Client: A tryptophan on one of the target's helices sits in the middle of this site. The target is an HNH endonuclease signature motif containing protein from Streptomyces.

Its sequence is: MPAPSVTLYDYWQASEVPAPVLERFWSKVAEQENGCLTWQAQLSVGGYGVFCVRKPKKMYAHRFAYELLVGPIPDGLELDHLCRNRSCLNVCHLEPVTHAENRGRTPPKRHCPNGHEYTQENIRTWVKRDGVVSRACRECQHQRARAWRQRKRAVG

The starting minibinder, 74 residues long, is: MEELIKKLLKKAKEEGFDLKKLAKSDNDVYFKQIMILLSRKKDFSEEEKELFDKNIEEFEEKFKKLIKEFVKKQ

Predicted complex (target, then binder):
Amino acid sequence: MPAPSVTLYDYWQASEVPAPVLERFWSKVAEQENGCLTWQAQLSVGGYGVFCVRKPKKMYAHRFAYELLVGPIPDGLELDHLCRNRSCLNVCHLEPVTHAENRGRTPPKRHCPNGHEYTQENIRTWVKRDGVVSRACRECQHQRARAWRQRKRAVG
Amino acid sequence: MEELIKKLLKKAKEEGFDLKKLAKSDNDVYFKQIMILLSRKKDFSEEEKELFDKNIEEFEEKFKKLIKEFVKKQ
């Protein structure tokens, strides 16, 4: 948690959340074709939606949605995104898990930072001297090479 | 079903939701989630909640229409 830990229950019971707060929260959510409910405002560095519950206090949007619609998140548990979309706050796509379970269930990233899927054809993997597995996206490499050649032609 | 939709409108007014904002909303997620939260208030019986859950899309359509009509009369 990057700031002081804030929960919905610091301010209200779920049934007591004021209408203006609910209106502000849900106005920033959009539905995707796959059923994900994605946060349309500020994201954390890790890609999680960030909701300002009461300025300047913030909490993750998916935790706010879960506490609002489902209930308290048991102490020591985190919410795992079953859809693998970190900005999703659809409570049907969230599962409370231990920190150890969450780490053990974190698969290799399915997409590179630029959105390319890591298929067998698109992923390079190798093991460094220290035993750490590293990955690279072949499509990103191809796109960078293409862009460099295009800039070189345009200058000429 | 119509009686329950009117009960939802009454509850929305009691809870202080901005009915003009709800009526004008292009964000279907926003509207639907507000309706669901209203239907889960203690004012509704378990039978009413079950009826709502089984027919949520029909309730959404009719509730939006009712809110727009109510706001138009204001």
């Amino acid at each position: 948690m990057p700031a002081p830990s804030v929960t919905l229950y610091d301010y209200w019971q779920a049934s007591e959340v004021p209408a203006p707060v609910l209106e502000r929260f849900w106005s920033k959510v959009a539905e995707q074709e796959n059923g994900c409910l994605t946060w349309q405002a500020q994201l954390s560095v890790g890609g999680y939606g960030v909701f300002c519950v009461r300025k300047p206090k913030k909490m993750y949007a998916h935790r706010f949605a879960y506490e609002l619609l489902v209930g308290p998140i048991p102490d020591g548990l985190e919410l795992d995104h079953l859809c693998r979309n970190r900005s999703c706050l659809n409570v049907c796509h969230l599962e409370p898990v231990t920190h150890a379970e969450n780490r053990g269930r974190t698969p290799p990233k399915r997409h590179c930072p630029n959105g390319h899927e890591y298929t067998q054809e698109n992923i390079r993997t190798w093991v460094k001297r220290d035993g750490v597995v590293s990955r690279a996206c072949r499509e990103c490499q191809h796109q960078r090479a293409r862009a460099w050649r295009q800039r070189k032609r345009a200058v000429g | 079903m119509e009686e329950l939709i009117k009960k939802l409108l009454k509850k929305a007014k009691e809870e202080g939701f901005d009915l003009k904002k709800l009526a004008k909303s292009d964000n279907d997620v926003y509207f639907k989630q507000i309706m669901i939260l209203l239907s889960r208030k203690k004012d509704f019986s378990e039978e009413e909640k079950e009826l709502f859950d089984k027919n949520i899309e029909e309730f959404e359509e009719k509730f939006k229409k009712l809110i727009k009509e109510f706001v138009k009369k204001q």

How do they meet?

Consultant: All structures and binding outcomes here come from computation, not measurement. That tryptophan, W26, lies against binder V29, Y30 and Q33. Each step alters the best design so far, called the parent.

Client: Step 1 is E15D and L37W. Binder E15 grazes target A19, and binder L37, in helix 3, rests on target L22.

Consultant: The pair is strongly favored by the calculation and becomes the parent. D15 still grazes A19, while W37 reaches target S15, L22 and L68. The binder shifts, and its I34 leaves L22. The broad indole probably covers this largely nonpolar patch better, though neither swap is tested alone.

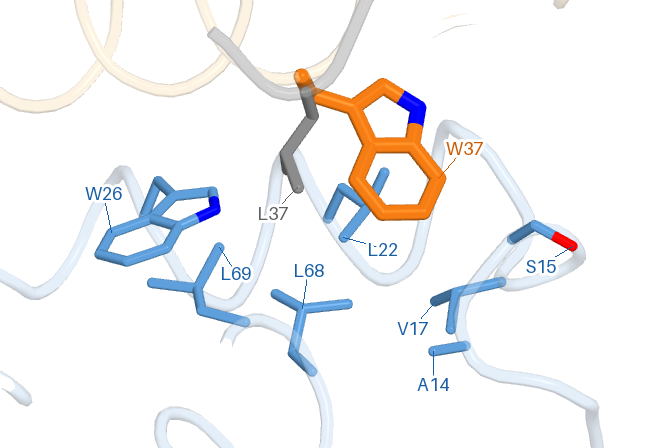
L37W, with the old side chain gray, the new one orange, and target residues including S15, L22 and L68 blue. The close-ups each come from a single predicted structure, whose polar contacts are dashed; the description keeps to bonds found in a majority of the models.

Client: Step 2 is R40Q, at a helix 3 position with no lasting target contact.

Consultant: It comes out ahead in the prediction and is kept. The binder repositions, but glutamine finds no steady partner either, so the contacts don't explain the gain.

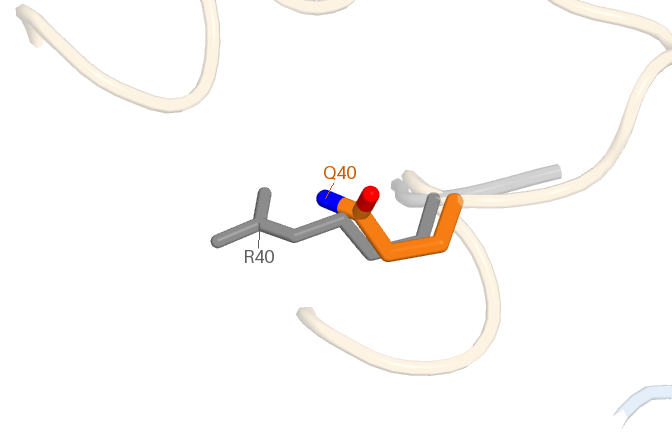
R40Q, with no target residue near enough to draw.

Client: Step 3 pairs F17I and K41R, both in loops. F17 lies against target A19, L22 and E23, and K41 hydrogen-bonds to the backbone of target S15.

Consultant: This falls far behind the parent, with no reliable placement predicted. Isoleucine may not cover what the flat ring does, but arginine could also be responsible.

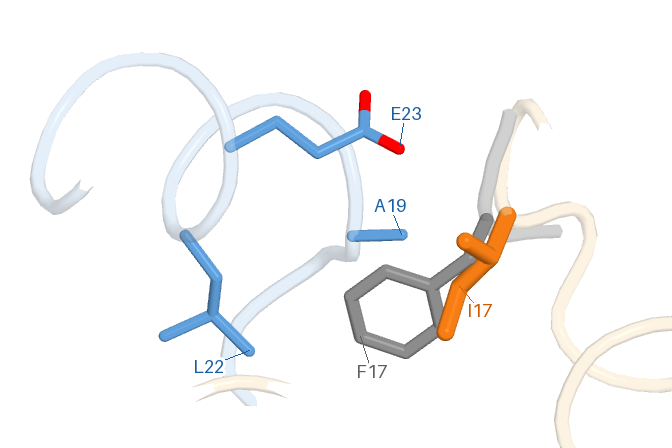
F17I overlaid on the parent's pose, by target A19, L22 and E23.

Client: Step 4 is N27F. This loop asparagine hydrogen-bonds to the backbone of target W26 and V29.

Consultant: The calculation strongly disfavors it and settles on no clear pose. Phenylalanine's side chain is bulky and cannot form those bonds, which likely removes an anchor.

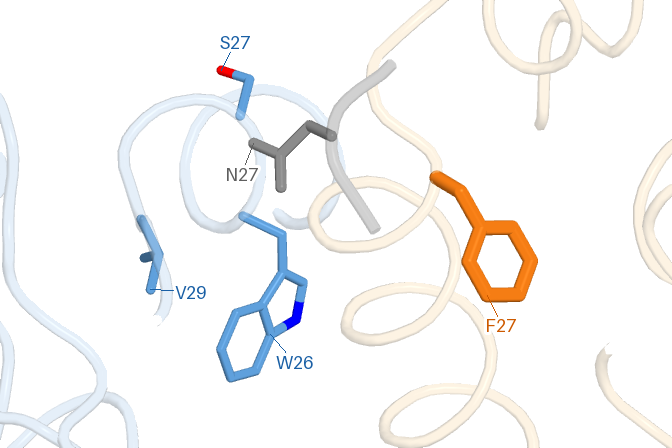
N27F overlaid on the parent's pose, by target W26, S27 and V29.

Client: Step 5 combines Q33G and K41Q. Q33, in helix 3, rests on target W26, and K41 bonds to target S15's backbone.

Consultant: The pair comes out ahead, and both swaps carry forward. G33 only brushes target W26 and W148, and Q41 leans on S15. The binder shifts, bringing its V29, K32 and I36 against W148. Removing a side chain may let the helix settle toward this second tryptophan, though the swaps' effects can't be separated.

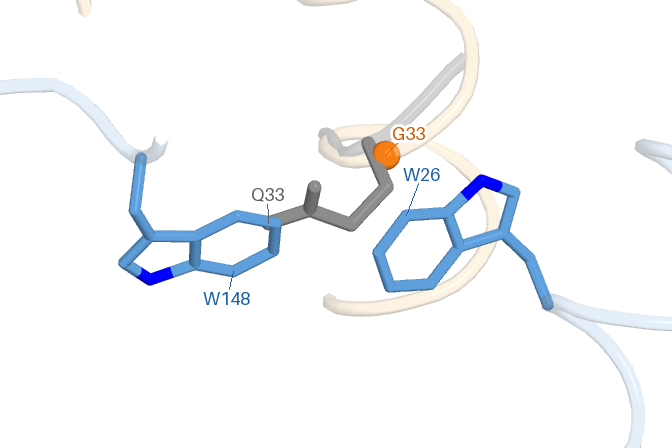
Q33G by target W26 and W148, with the old binder overlaid on the new pose.

Client: Step 6 is W37I with I56P. W37 touches target S15, L22 and L68, and now hydrogen-bonds to target A14's backbone. I56, in helix 4, touches target R149.

Consultant: It is heavily disfavored, leaving no trustworthy pose. Isoleucine lacks the indole's reach and hydrogen-bond donor, and proline may distort helix 4; either could suffice.

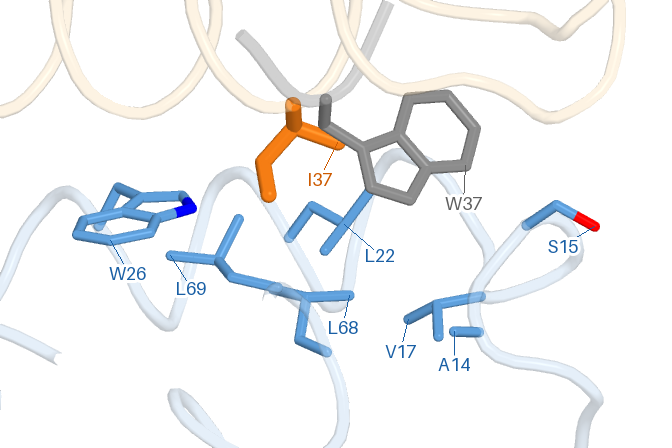
W37I among target residues including A14, S15, L22 and L68.

Client: Step 7 changes loop neighbors, G16F and F17Y. G16 skims target A19, and F17 covers target A19, L22 and E23.

Consultant: They come out far behind, without a dependable placement. The loop may need glycine's flexibility, or tyrosine's hydroxyl may fit poorly.

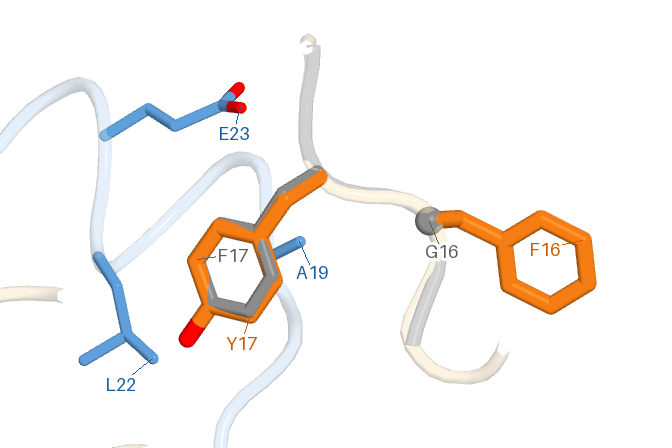
G16F and F17Y overlaid on the parent's pose, by target A19, L22 and E23.

Client: Step 8 is I34Y and Q41Y. I34, in helix 3, now contacts target E23, while Q41 contacts target S15.

Consultant: The prediction puts this far behind and cannot place the binder with confidence. One or both rings may crowd the interface.

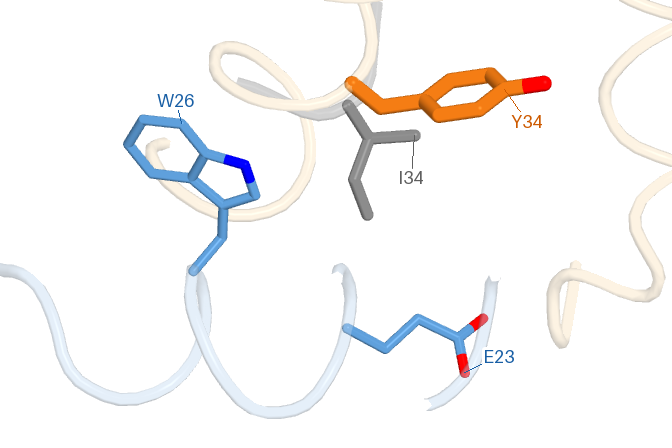
I34Y overlaid on the parent's pose, by target E23 and W26.

Client: What about step 9, N27H and W37N? N27 bonds to target V29's backbone, and W37 engages target A14, S15, L22 and L68.

Consultant: It is disfavored. H27 preserves the backbone bond. N37 keeps L22 and L68 and hydrogen-bonds to target W26, but loses A14 and S15. As the pose shifts, binder I34 gains target L22 and W26, binder V29 and K32 leave target W148, and binder I36 leaves target R149. The smaller residue at 37 may seat the helix differently, though histidine could contribute.

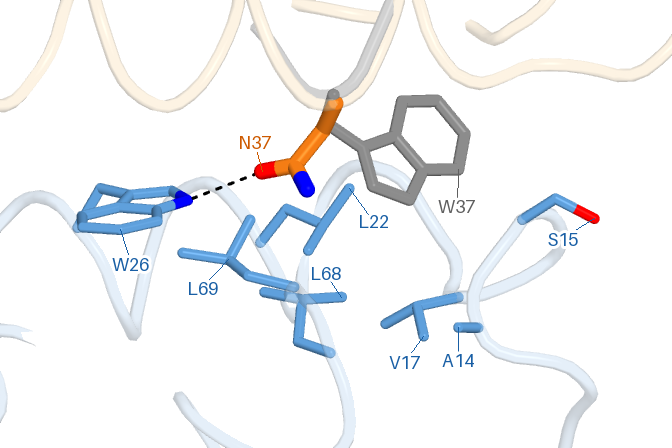
W37N among target residues including L22, W26 and L68.

Client: Step 10 is D18E and K32R. The loop backbone at D18 bonds to target E23, and K32, in helix 3, lies on target W148.

Consultant: This comes out behind. E18 keeps the bond and touches E23, bringing negative charges together. R32 gives up W148 and sits near the positive target R153, while binder D53 and I56 lose target R149. Repulsion at either position is a plausible cause.

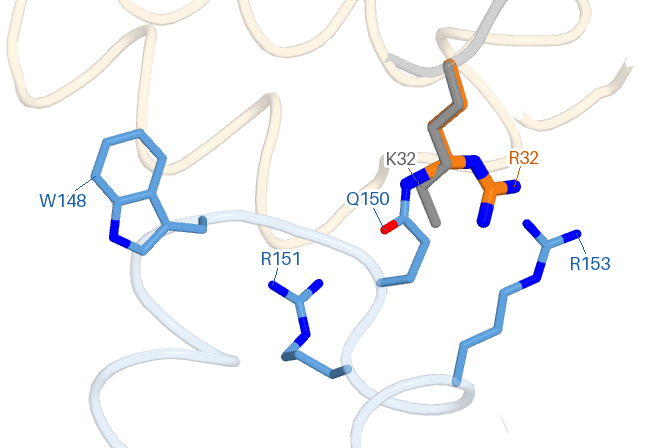
K32R near target W148, Q150, R151 and R153.

Client: Step 11 brings K21L and D53Q. K21, in helix 2, hardly reaches target E23; D53, in helix 4, forms a salt bridge with target R149.

Consultant: The calculation disfavors it by a wide margin. Neither new residue holds a contact, and the binder shifts, taking its V29, K32 and I36 off target W148. Losing the charge pair probably matters, but K21L may too.

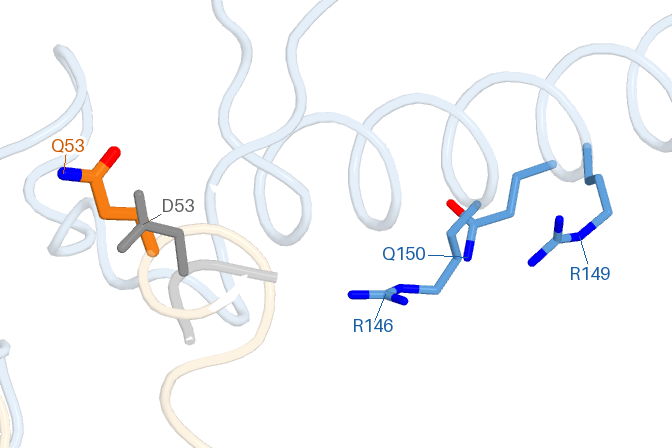
D53Q near target R146, R149 and Q150.

Client: Step 12 is I67A, in helix 4, where isoleucine has no regular contact with the target.

Consultant: It comes out behind. Alanine has none either, yet binder V29 loses target W148, and binder I36 and D53 lose packing against target R149. The effect looks indirect, perhaps through the binder's own fold.

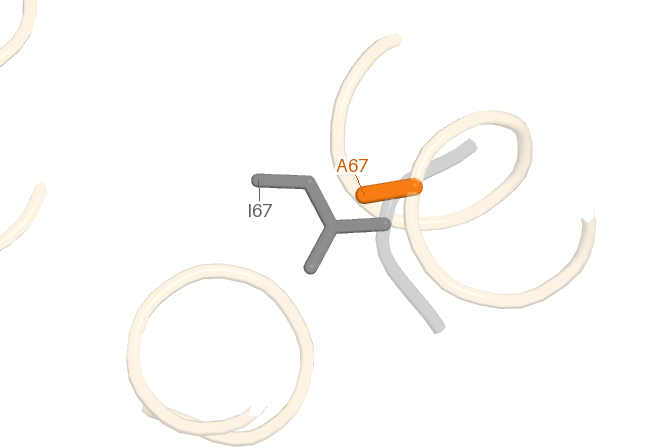
I67A, with no target residue within drawing range.

Client: Step 13 joins D15P and D53A. D15, in helix 1, grazes target A19, and D53 pairs with target R149.

Consultant: The result is far behind, with no convincing pose. Alanine cannot make the salt bridge, and proline may disturb helix 1, so the cause is ambiguous.

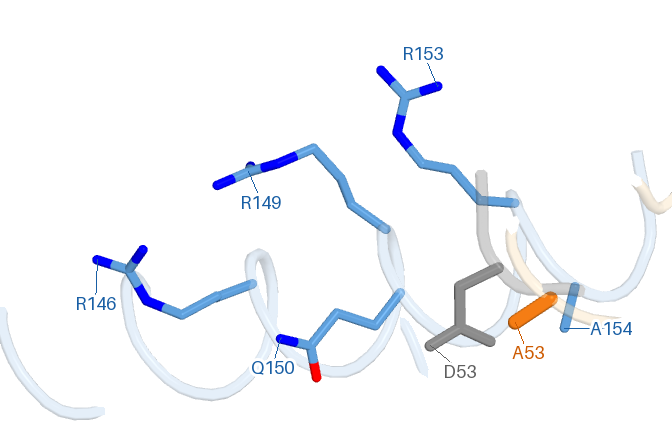
D53A near target residues including R146, R149 and R153.

Client: Step 14 is K32N alone, replacing the lysine on target W148.

Consultant: It is strongly disfavored, and the placement becomes uncertain. Lysine's long, flexible chain and charged tip seem suited to that ring: asparagine is probably too short, and arginine also loses the contact in step 10.

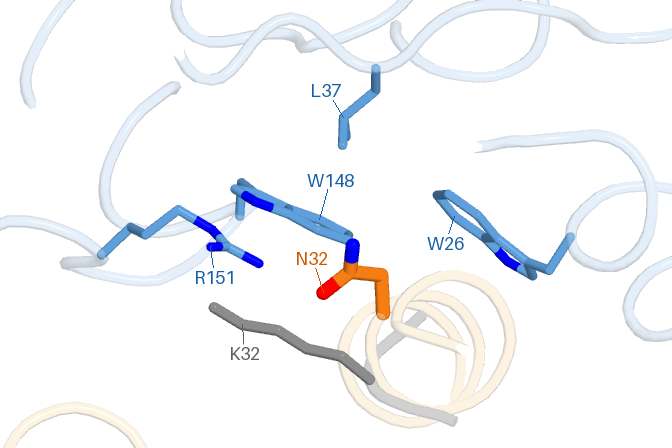
K32N overlaid on the parent's pose, by target residues including W148 and R151.

Client: Step 15 is S39N and K54A. S39, in helix 3, hydrogen-bonds to target R149; K54, in helix 4, has no steady target partner.

Consultant: The pair comes out far behind, lacking a reliable pose. Asparagine may not match serine's bonding geometry, or losing lysine may affect the binder itself.

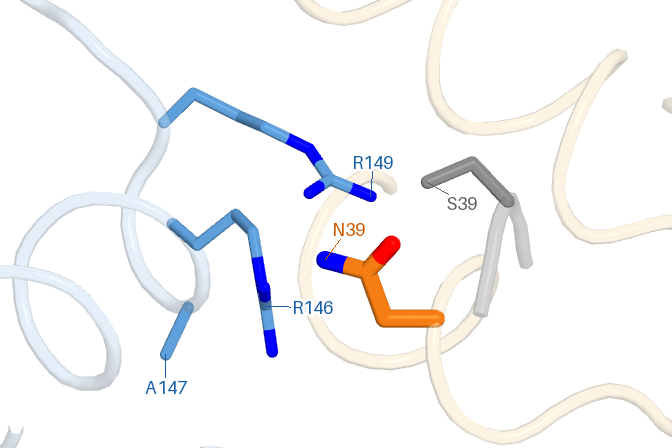
S39N overlaid on the parent's pose, by target R146, A147 and R149.

Client: And step 16, S39L, at that same serine bonded to target R149?

Consultant: The calculation disfavors it. Leucine holds no target contact, binder V29 loses target W148, and binder I56 loses R149. A small hydroxyl side chain appears to fit best here.

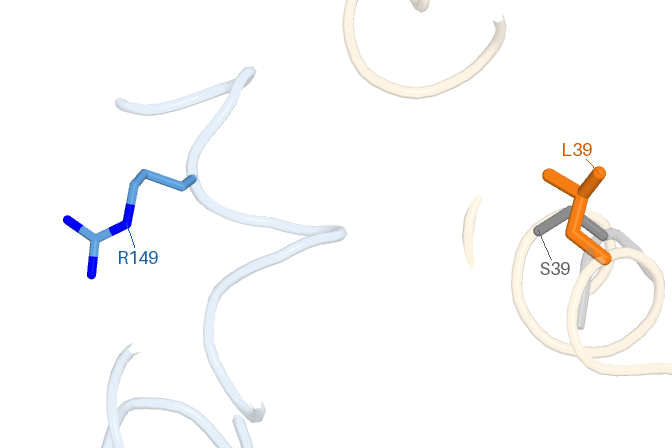
S39L beside target R149.

Client: Step 17 is F17N and N27L. F17 covers target A19, L22 and E23, and N27 bonds to target V29's backbone.

Consultant: It lands far behind in the prediction, with no assured placement. Both swaps plausibly mismatch their surroundings, putting a polar group where a ring packs and a hydrocarbon where a hydrogen bond forms.

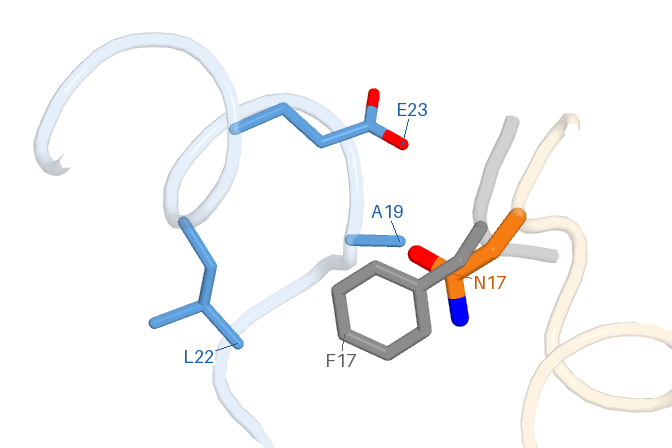
F17N overlaid on the parent's pose, by target A19, L22 and E23.

Client: Step 18 is I36E. This helix 3 isoleucine sits against target W148 and R149.

Consultant: It is heavily disfavored, and no firm pose emerges. Despite the nearby arginine, the surroundings are largely nonpolar, so burying a charge there is probably costly.

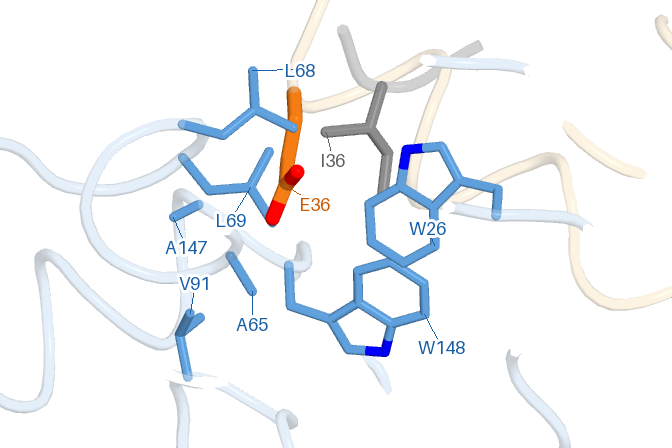
I36E overlaid on the parent's pose, by target residues including W26, L68, L69 and W148.

Client: Step 19 is I36P with Q41R. I36 touches target W148 and R149, and Q41 touches target S15.

Consultant: This comes out far behind, with no credible pose. Proline likely disrupts helix 3, though arginine at 41 also appears in step 3's disfavored pair.

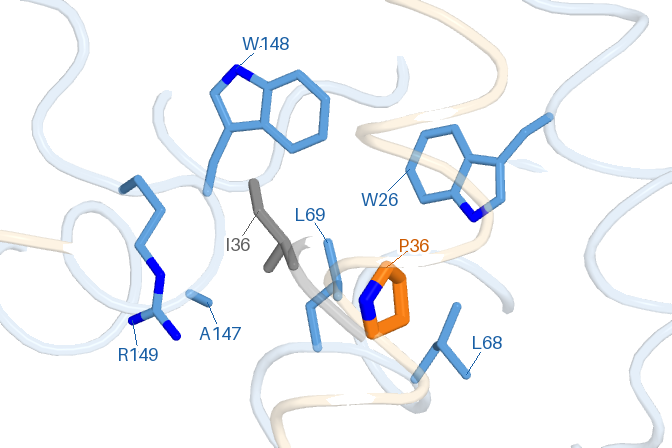
I36P overlaid on the parent's pose, by target residues including W148 and R149.

Client: Which design is best overall?

Consultant: The one from step 5, carrying E15D, Q33G, L37W, R40Q and K41Q. It comes out far ahead of the start, with a confidently predicted interface.

Its sequence is: MEELIKKLLKKAKEDGFDLKKLAKSDNDVYFKGIMIWLSQQKDFSEEEKELFDKNIEEFEEKFKKLIKEFVKKQ

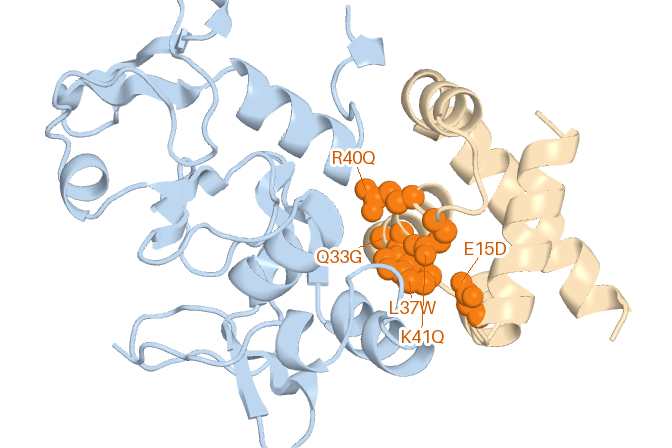
The final complex, with the target pale blue, the binder pale orange, and side chains that differ from the start as orange spheres.

Client: So what does this target want from a binder?

Consultant: The predictions favor two aromatic anchors: binder F17 over target A19, L22 and E23, and binder W37 across target S15, L22 and L68, bonding to target A14's backbone. They also favor a hydrogen-bonding side chain at binder 27, facing target V29's backbone.

Binder V29 and Y30 cover target W26, while binder V29, the long K32 and the nonpolar I36 meet target W148, an arrangement that appears with glycine at 33 and glutamine at 41. Around target R149, the favored binder offers a small hydroxyl at 39, a negative charge at 53 and nonpolar packing at 56.

The predictions argue against an acid at binder 36, asparagine at 32, nonpolar replacements at 27 or 39, and trimming I67, although it has no steady target contact. Helical prolines and like charges brought together also look unfavorable, but that evidence, like the case for F17, W37, D53 and I56, comes only from paired swaps.